A binder for ATP synthase subunit delta, one mutation at a time

The target is ATP synthase subunit delta from Campylobacterota, and the sequence used here may be one domain of it.

Target sequence: MEELIAKRYIKAIKKSSDTDSMQNMALIFSTIAESFNNPKFLQIINNPDVSRDQKSEILLAAVKSANSKDVENLIKLLAEHNRINIIPTLAEVLRKDIATTSKNYSGFIYSDSGIDTKTIEDLSSGLGKKFDSTISLELVKSDFNGIKVDVQDLGIEISFSKSRINSQMIEHIIKAI

Starting binder, a minibinder of 63 residues: MSDDDESLEERYERLQQEFLEVLILFVTGEIGDYPEVVEYLPDFSDDDIEQVFEALRELARRA

Predicted starting complex, target first:
């Protein structure tokens, strides 16, 4: 269970790191996790002829410009335990933990049309008040035929679909229930 | 202007504005019960209004 392993690492790190360090680690590990979408990178990481030390050196070189000892130490620890492959899961668990702790959530409004800035601000502010959180909504012009408001980490999804003009139906969230 | 001037796109826009307004009023706490929601959705069918209200109740339950 990669998620349980990731949570153990994060719990241990939180005992020795402040909020600013945790946020910085989340950003850097999200960037590292993007490399796992590159097939050439995956060939190296999954190659049994590449030692744990070699994998560590490759990742440390990739993050050298970030100048973070916390990130470097975590990479070394993951490599020592042969756990480089959990980095995408670790990045996601860390991102979610930061959001929950900070009560600062990002969400999206998907629309095939423009929505004025005042409306986005009023909705963001109202949702933030309702959830005792800071919620930032970004408009994403998309091929969704209508309006969808999505704050995934709070389980919020509510939508209005233009495809159902005859019925005037509102599609609302199917919970992860 | 006549009753028939509204295009299909204008009708969609009006329904979207009503939906967004109800959503904002609900999350800010200006409205909260079914009769209040009905008042702000005059161009929606009863079935659609009920679905909107259920979605708003679910949103509030998660808060």
């Amino acid at each position: 269970m990669e998620e349980l392993i990731a949570k153990r690492y994060i719990k241990a790190i939180k005992k020795s790191s402040d909020t600013d360090s945790m946020q910085n680690m989340a950003l850097i590990f999200s960037t590292i996790a993007e490399s796992f979408n590159n097939p050439k990178f995956l060939q190296i990481i999954n190659n049994p002829d590449v030692s744990r030390d070699q994998k560590s050196e490759i990742l440390l070189a990739a993050v050298k410009s970030a100048n973070s000892k916390d990130v470097e130490n975590l990479i070394k620890l993951l490599a020592e335990h042969n756990r480089i492959n959990i980095i995408p899961t670790l990045a996601e668990v860390l991102r979610k933990d930061i959001a929950t702790t900070s009560k600062n959530y990002s969400g999206f409004i998907y629309s095939d049309s423009g929505i004025d800035t005042k409306t986005i601000e009023d909705l963001s502010s109202g949702l933030g008040k309702k959830f005792d959180s800071t919620i930032s909504l970004e408009l994403v012009k998309s091929d969704f035929n209508g309006i969808k408001v999505d704050v995934q980490d709070l389980g919020i999804e509510i939508s209005f679909s233009k495809s159902r003009i005859n019925s005037q139906m509102i599609e609302h969230i199917i919970k992860a229930i | 202007m006549s009753d028939d001037d509204e295009s299909l796109e204008e009708r969609y826009e009006r329904l979207q504005q009503e939906f967004l307004e109800v959503l904002i009023l609900f999350v800010t706490g200006e409205i909260g019960d079914y009769p209040e929601v009905v008042e702000y959705l005059p161009d929606f069918s009863d079935d659609d209004i009920e679905q909107v209200f259920e979605a708003l109740r679910e949103l509030a339950r998660r808060a």

The structures and the verdicts of stronger or weaker binding are all computed, the verdicts resting on how well the predicted interfaces score; nothing here has been measured.

The first trial makes three mutations in helix 1 of the binder: E to G at position 9, Y to R at position 12 and F to T at position 19. The triple variant is expected to be a far weaker binder than the starting design, which stays as the baseline. In the baseline, Y12 lies against the target's K162 and I165, and F19 against its I158, S159 and F160, while E9 has no lasting contact. With the mutations, the binder has no reliable placement on the target. T offers much less hydrophobic surface than F, which may contribute, but the three changes cannot be separated.

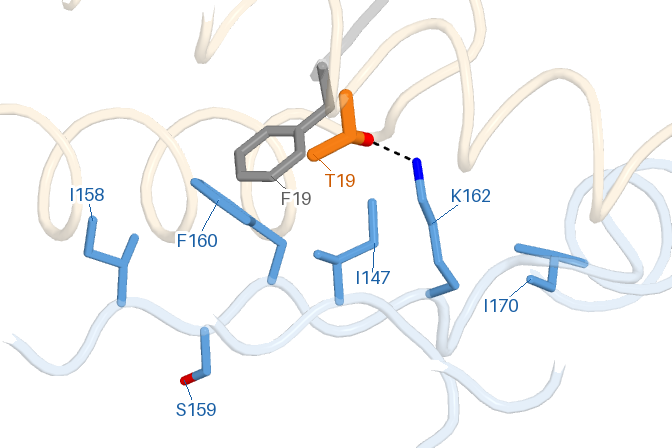
F to T at position 19, old side chain gray and new one orange, with target residues I158, S159 and F160 among those in blue. Each close-up shows one of several predicted models, with close polar atoms joined by dashes; the description keeps to bonds found in a majority of the models.

The second trial changes T to V at position 28, near the end of helix 1. This variant is expected to be a weaker binder, so the baseline is kept. T28 only grazes the target's G126 and K129, and with V28 the predicted placement becomes unreliable. V is close to T in size but lacks the hydroxyl group, so the lost polarity may matter. Contacts this slight do not really explain the drop.

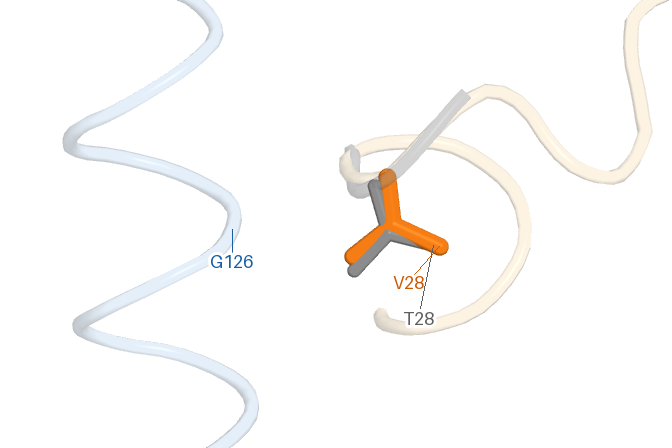
T to V at position 28, beside G126 of the target.

In the third trial, R becomes M at position 61 in helix 3. The variant is expected to bind about as well as the baseline, which does not change. Neither R61 nor M61 keeps a lasting contact with the target, so swapping a charged side chain for a hydrophobic one has little to act on here.

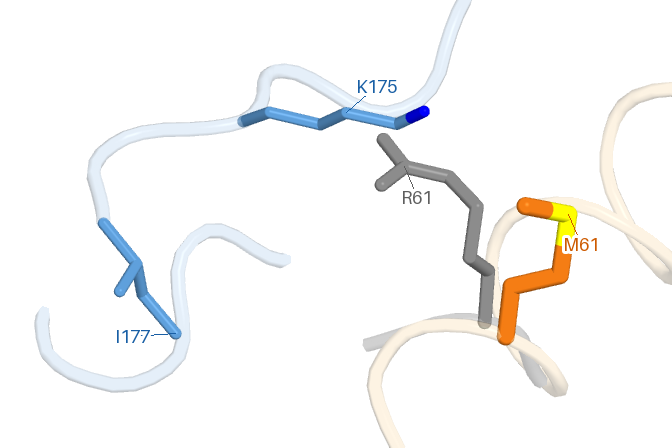
R to M at position 61, with target residues K175 and I177.

The fourth trial combines L to N at position 23 and F to L at position 26, both in helix 1, with A to E at position 63, the binder's last residue. Together they are expected to give a far weaker binder, and the baseline stands. L23 sits against the target's L123 and I158, F26 against K130, and A63 against K130 and F131. None of these contacts can be relied on in the variant. Polar N is probably a poor partner for L123 and I158, though the trial does not show which mutation does the damage.

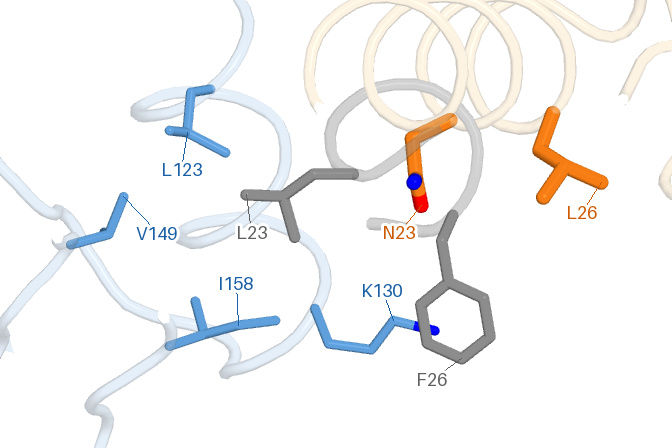
L to N at position 23 and F to L at position 26, laid onto the earlier design's pose, near target residues L123, K130 and I158.

The fifth trial also makes three mutations: F to W at position 26, V to G at position 27 and A to E at position 60 in helix 3. This variant is expected to be a stronger binder and becomes the new baseline. F26 touches only the target's K130; W26 lies against both K130 and F131, and its backbone hydrogen-bonds to K130. V27 had rested on G126 and L127, whereas G27 makes only slight contact with G126, K129 and K130. E60, like A60, has no lasting contact. The binder also shifts, and Q51 now reaches F160 and the backbone of S161. The larger aromatic surface of W is a plausible help, but the gain belongs to the three mutations jointly.

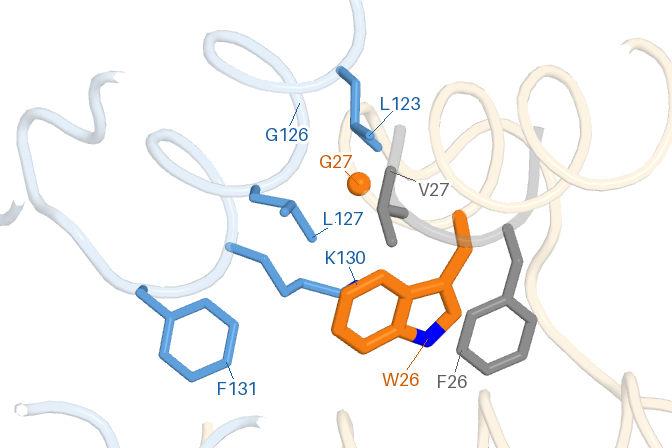
V to G at position 27 and F to W at position 26, with target residues G126, L127, K130 and F131.

The sixth trial takes position 27 from G to T. The result is expected to be about as strong a binder as the baseline, which is retained. T27 regains contact with the target's G126 and L127, which G27 lacks. As the binder shifts, Q16 gains a hydrogen bond to S113, while Q51 loses its contacts with F160 and S161. Gains and losses may roughly cancel.

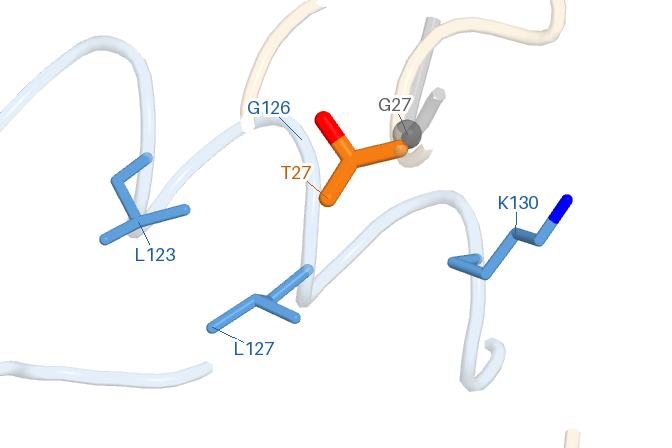
G to T at position 27, with target residues G126, L127 and K130.

The seventh trial replaces R with Y at position 62, near the end of helix 3. Binding is expected to be about the same, and the baseline remains in place. The side chain of R62 hydrogen-bonds to the backbone of the target's G155 and lies against F131, G155 and I156. Y62 gives up that bond but keeps the three neighbors and adds L154. Its aromatic contact may make up for the lost hydrogen bond.

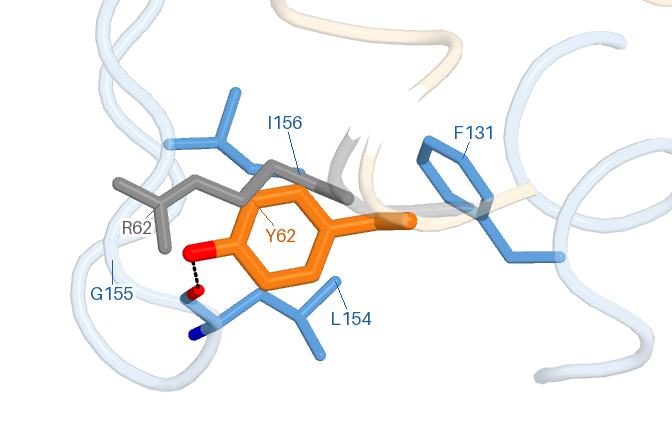
R to Y at position 62, with target residues F131, L154, G155 and I156.

In the eighth trial, L becomes R at position 23, T becomes S at position 28, and A becomes S at position 55 in helix 3. The combination is expected to be a far weaker binder, leaving the baseline as it was. L23 had rested on L123 and I158 of the target, A55 had touched I158, and T28 had made slight contact with G126 and K129. The variant has no dependable docked position. A charged R against L123 and I158 is a likely problem, but its share cannot be isolated.

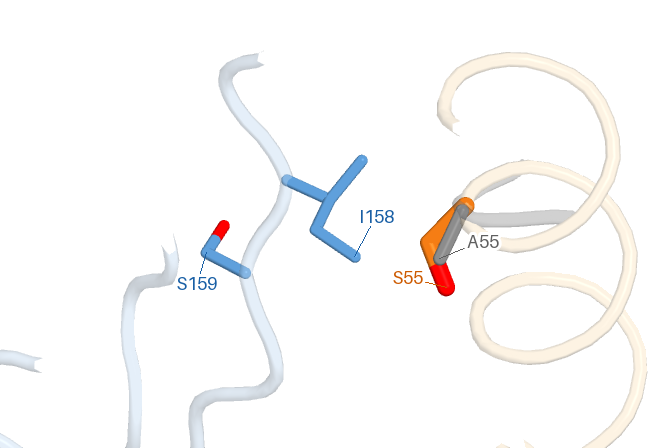
A to S at position 55, laid onto the earlier design's pose, near target residues I158 and S159.

The ninth trial changes L to T at position 59 in helix 3. The variant is expected to match the baseline closely, so nothing is carried forward. L59 touches the target's L127, F131, I156 and I158; the smaller T59 loses only L127. The binder shifts too, with L8 and R11 reaching M169 while Q51 leaves F160 and S161. These exchanges may balance out.

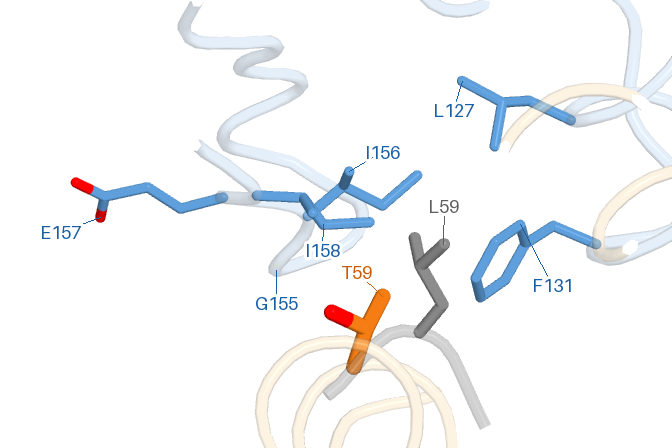
L to T at position 59, with target residues L127, F131, I156 and I158.

The tenth trial joins L to F at position 20, G to A at position 27 and R to D at position 62. It is expected to produce a far weaker binder, and the baseline is unchanged. L20, in helix 1, lies against I115, T119 and I147 of the target; G27 has only slight contacts; R62 holds the backbone of G155. In the variant these contacts are no longer predicted with any certainty. The bulkier F may fit poorly among L20's neighbors, though the other two mutations could be equally to blame.

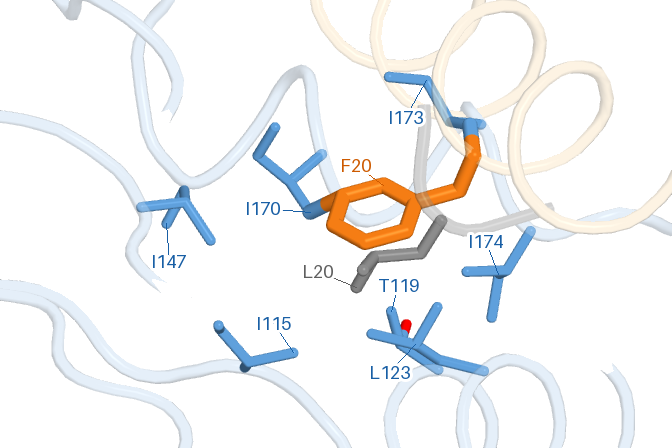
L to F at position 20, with target residues I115, T119 and I147.

The eleventh trial makes one mutation, F to L at position 44, in a loop. It is expected to give a far weaker binder, so the baseline holds. F44 rests on the target's F160, and with L44 the binder loses its clear placement. L is still hydrophobic, which suggests that the aromatic ring itself matters opposite F160.

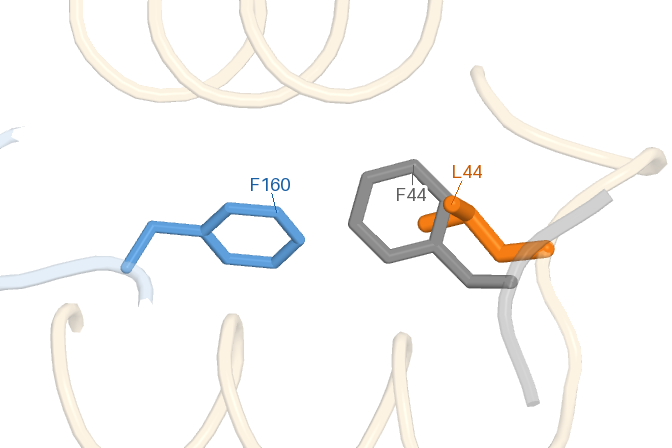
F to L at position 44, facing F160 of the target.

The twelfth trial brings together L to E at position 23, I to N at position 24 and A to I at position 63. This variant is expected to be a far weaker binder, and the baseline stays. L23 sits against the target's L123 and I158, I24 against D122 and L123, and A63 against F131; none of this survives as a trustworthy arrangement. Charged E23 is ill suited to L123 and I158, a probable but unisolated cause.

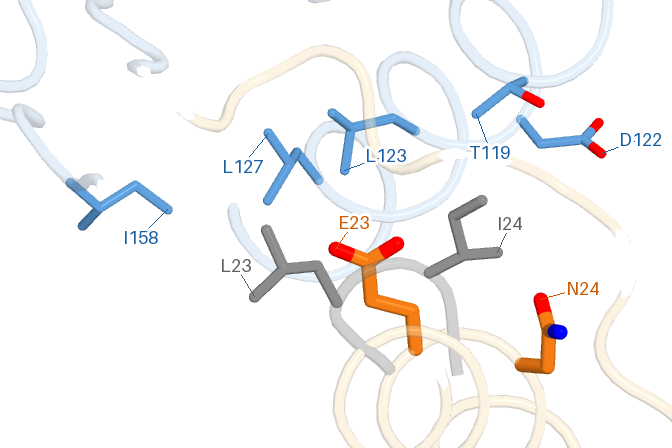
L to E at position 23 and I to N at position 24, laid onto the earlier design's pose, near target residues D122, L123 and I158.

The thirteenth trial returns to position 44, this time changing F to N. Again the variant is expected to be a far weaker binder, and the baseline does not move. The contact with the target's F160 is lost along with any convincing docked position. N is polar as well as lacking the ring, so it probably suits F160 poorly.

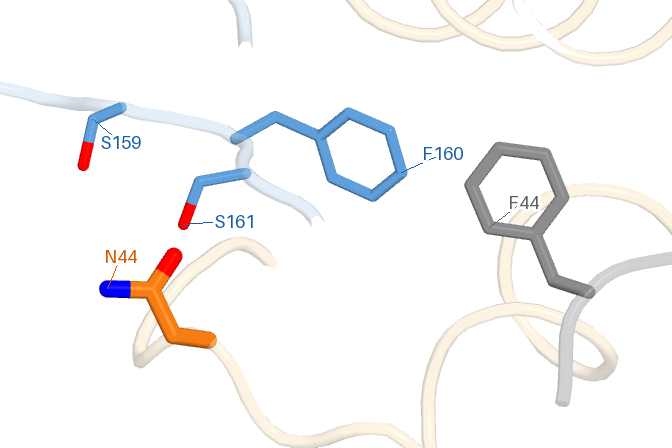
F to N at position 44, laid onto the earlier design's pose, near target residues S159, F160 and S161.

The fourteenth trial changes L to M at position 15 in helix 1. The variant is expected to be a stronger binder and becomes the new baseline. L15 touches the target's F160; M15 keeps that contact and adds M169. The binder shifts, so that Y12 also meets M169 and F19 reaches I158 and I170, while Q51 gives up F160 and S161. The longer side chain of M may be what lets it reach M169.

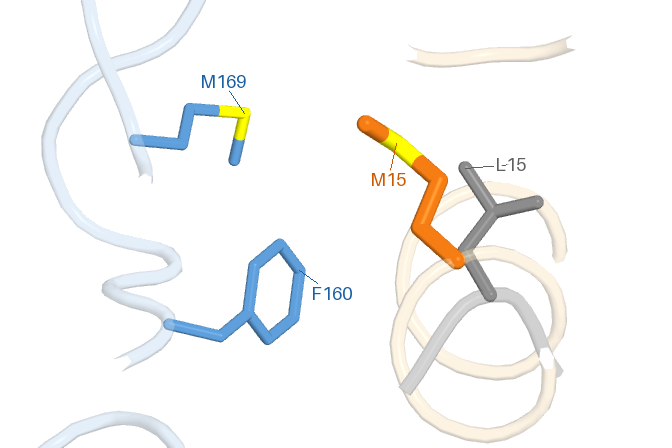
L to M at position 15, with target residues F160 and M169.

The fifteenth trial combines F to L at position 19 with two mutations in helix 3, Q to S at position 51 and E to D at position 54. Together they are expected to make a weaker binder, and the baseline is kept. F19 lies against the target's I158, S159, F160 and I170, of which L19 retains only F160. Q51 touches Q168 and I170 and hydrogen-bonds to H172; S51 has no lasting contact, and D54 loses E54's slight touch on H172. The smaller side chains at 19 and 51 probably reach less of the target, but their effects cannot be told apart.

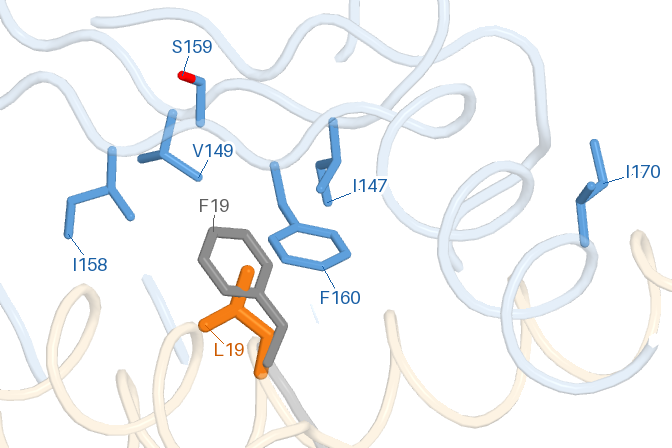
F to L at position 19, with target residues I158, S159, F160 and I170.

The sixteenth trial makes Q to E at position 16 in helix 1, with E to A at position 54 and E to R at position 58 in helix 3. The variant is expected to bind about as well as the baseline, which remains. E16 keeps Q16's contacts with the target's I147 and F160 and forms a salt bridge with K162, but it also sits near D112, which carries the same charge. R58 loses E58's contact with I174. The attraction to K162 may be offset by these costs.

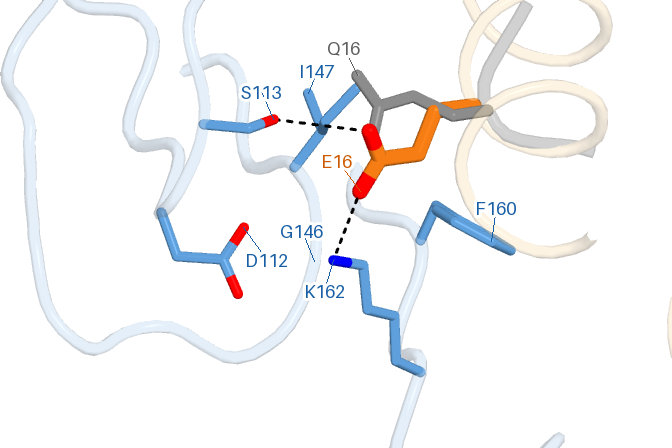
Q to E at position 16, with target residues D112, I147, F160 and K162.

The seventeenth trial changes Y to L at position 12. This variant is expected to be a stronger binder and becomes the new baseline. The side chain of Y12 hydrogen-bonds to the backbone of the target's K162 and touches K162, I165 and M169. L12 keeps only the contacts with K162 and I165, and a few contacts elsewhere disappear as well. The contacts do not explain the predicted gain.

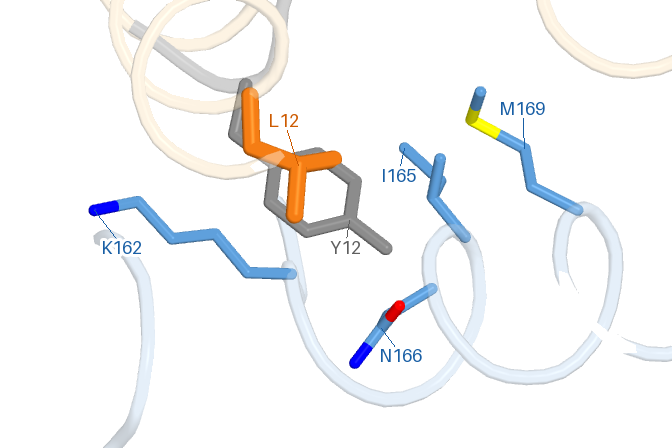
Y to L at position 12, with target residues K162, I165 and M169.

The eighteenth trial changes R to L at position 62. Binding is expected to be about the same, and the baseline stands. R62's side chain hydrogen-bonds to the backbone of the target's G155; L62 loses that bond, stays against G155 and adds F131. Hydrophobic contact may again compensate for the missing hydrogen bond.

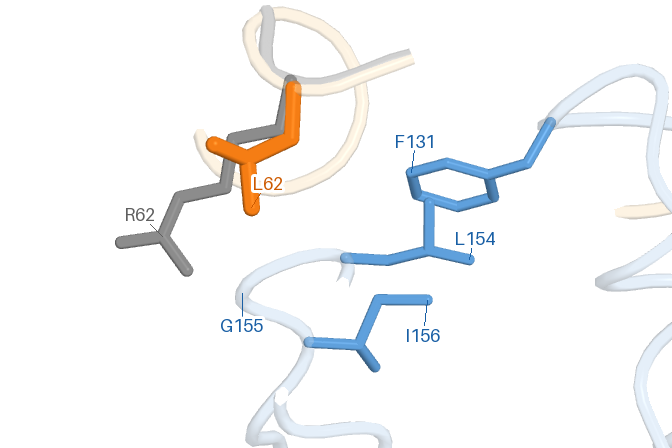
R to L at position 62, with target residues F131 and G155.

The best design is therefore the one from the seventeenth trial, carrying L12, M15, W26, G27 and E60. It is expected to be a far stronger binder than the starting design.

Final binder: MSDDDESLEERLERMQQEFLEVLILWGTGEIGDYPEVVEYLPDFSDDDIEQVFEALRELERRA

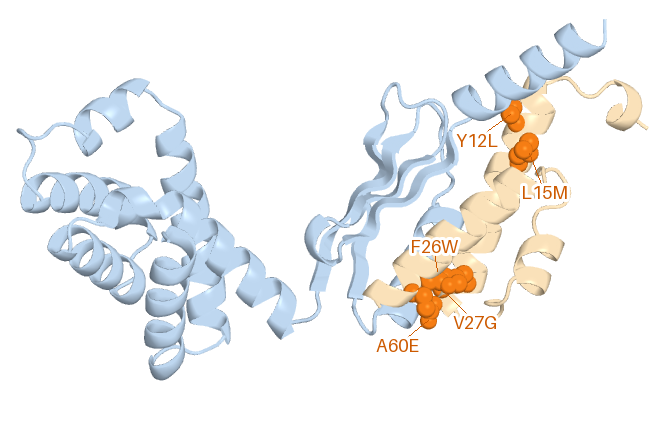
The whole final complex, with the target pale blue, the binder pale orange, and the side chains that differ from the start shown as orange spheres.

What the predictions favor for this target is a largely hydrophobic face on helix 1, supported by the loop at position 44 and by helix 3. Position 44 has the clearest requirement: F against the target's F160, since L and N each fail there alone. Position 15 favors M over L, and position 12 favors L over Y. Position 19 appears to want F beside I158, S159 and F160, and position 23 a hydrophobic side chain beside L123 and I158, although every replacement at these two was tried alongside others. The same doubt covers W at 26, which meets K130 and F131.

T at position 28 is best left alone, as even V weakens the predicted binding. Position 62 accepts R, Y or L, position 59 accepts L or T, and position 27 accepts G or T, so these are places to adjust other properties. The target's basic residues offer partners for acidic side chains: in the final model E13 pairs with K162, D48 with R164 and E60 with K130. Still, a new salt bridge at position 16 brought no predicted gain in its combination. The main thing to avoid is placing polar or charged groups against L123, I158 and F160.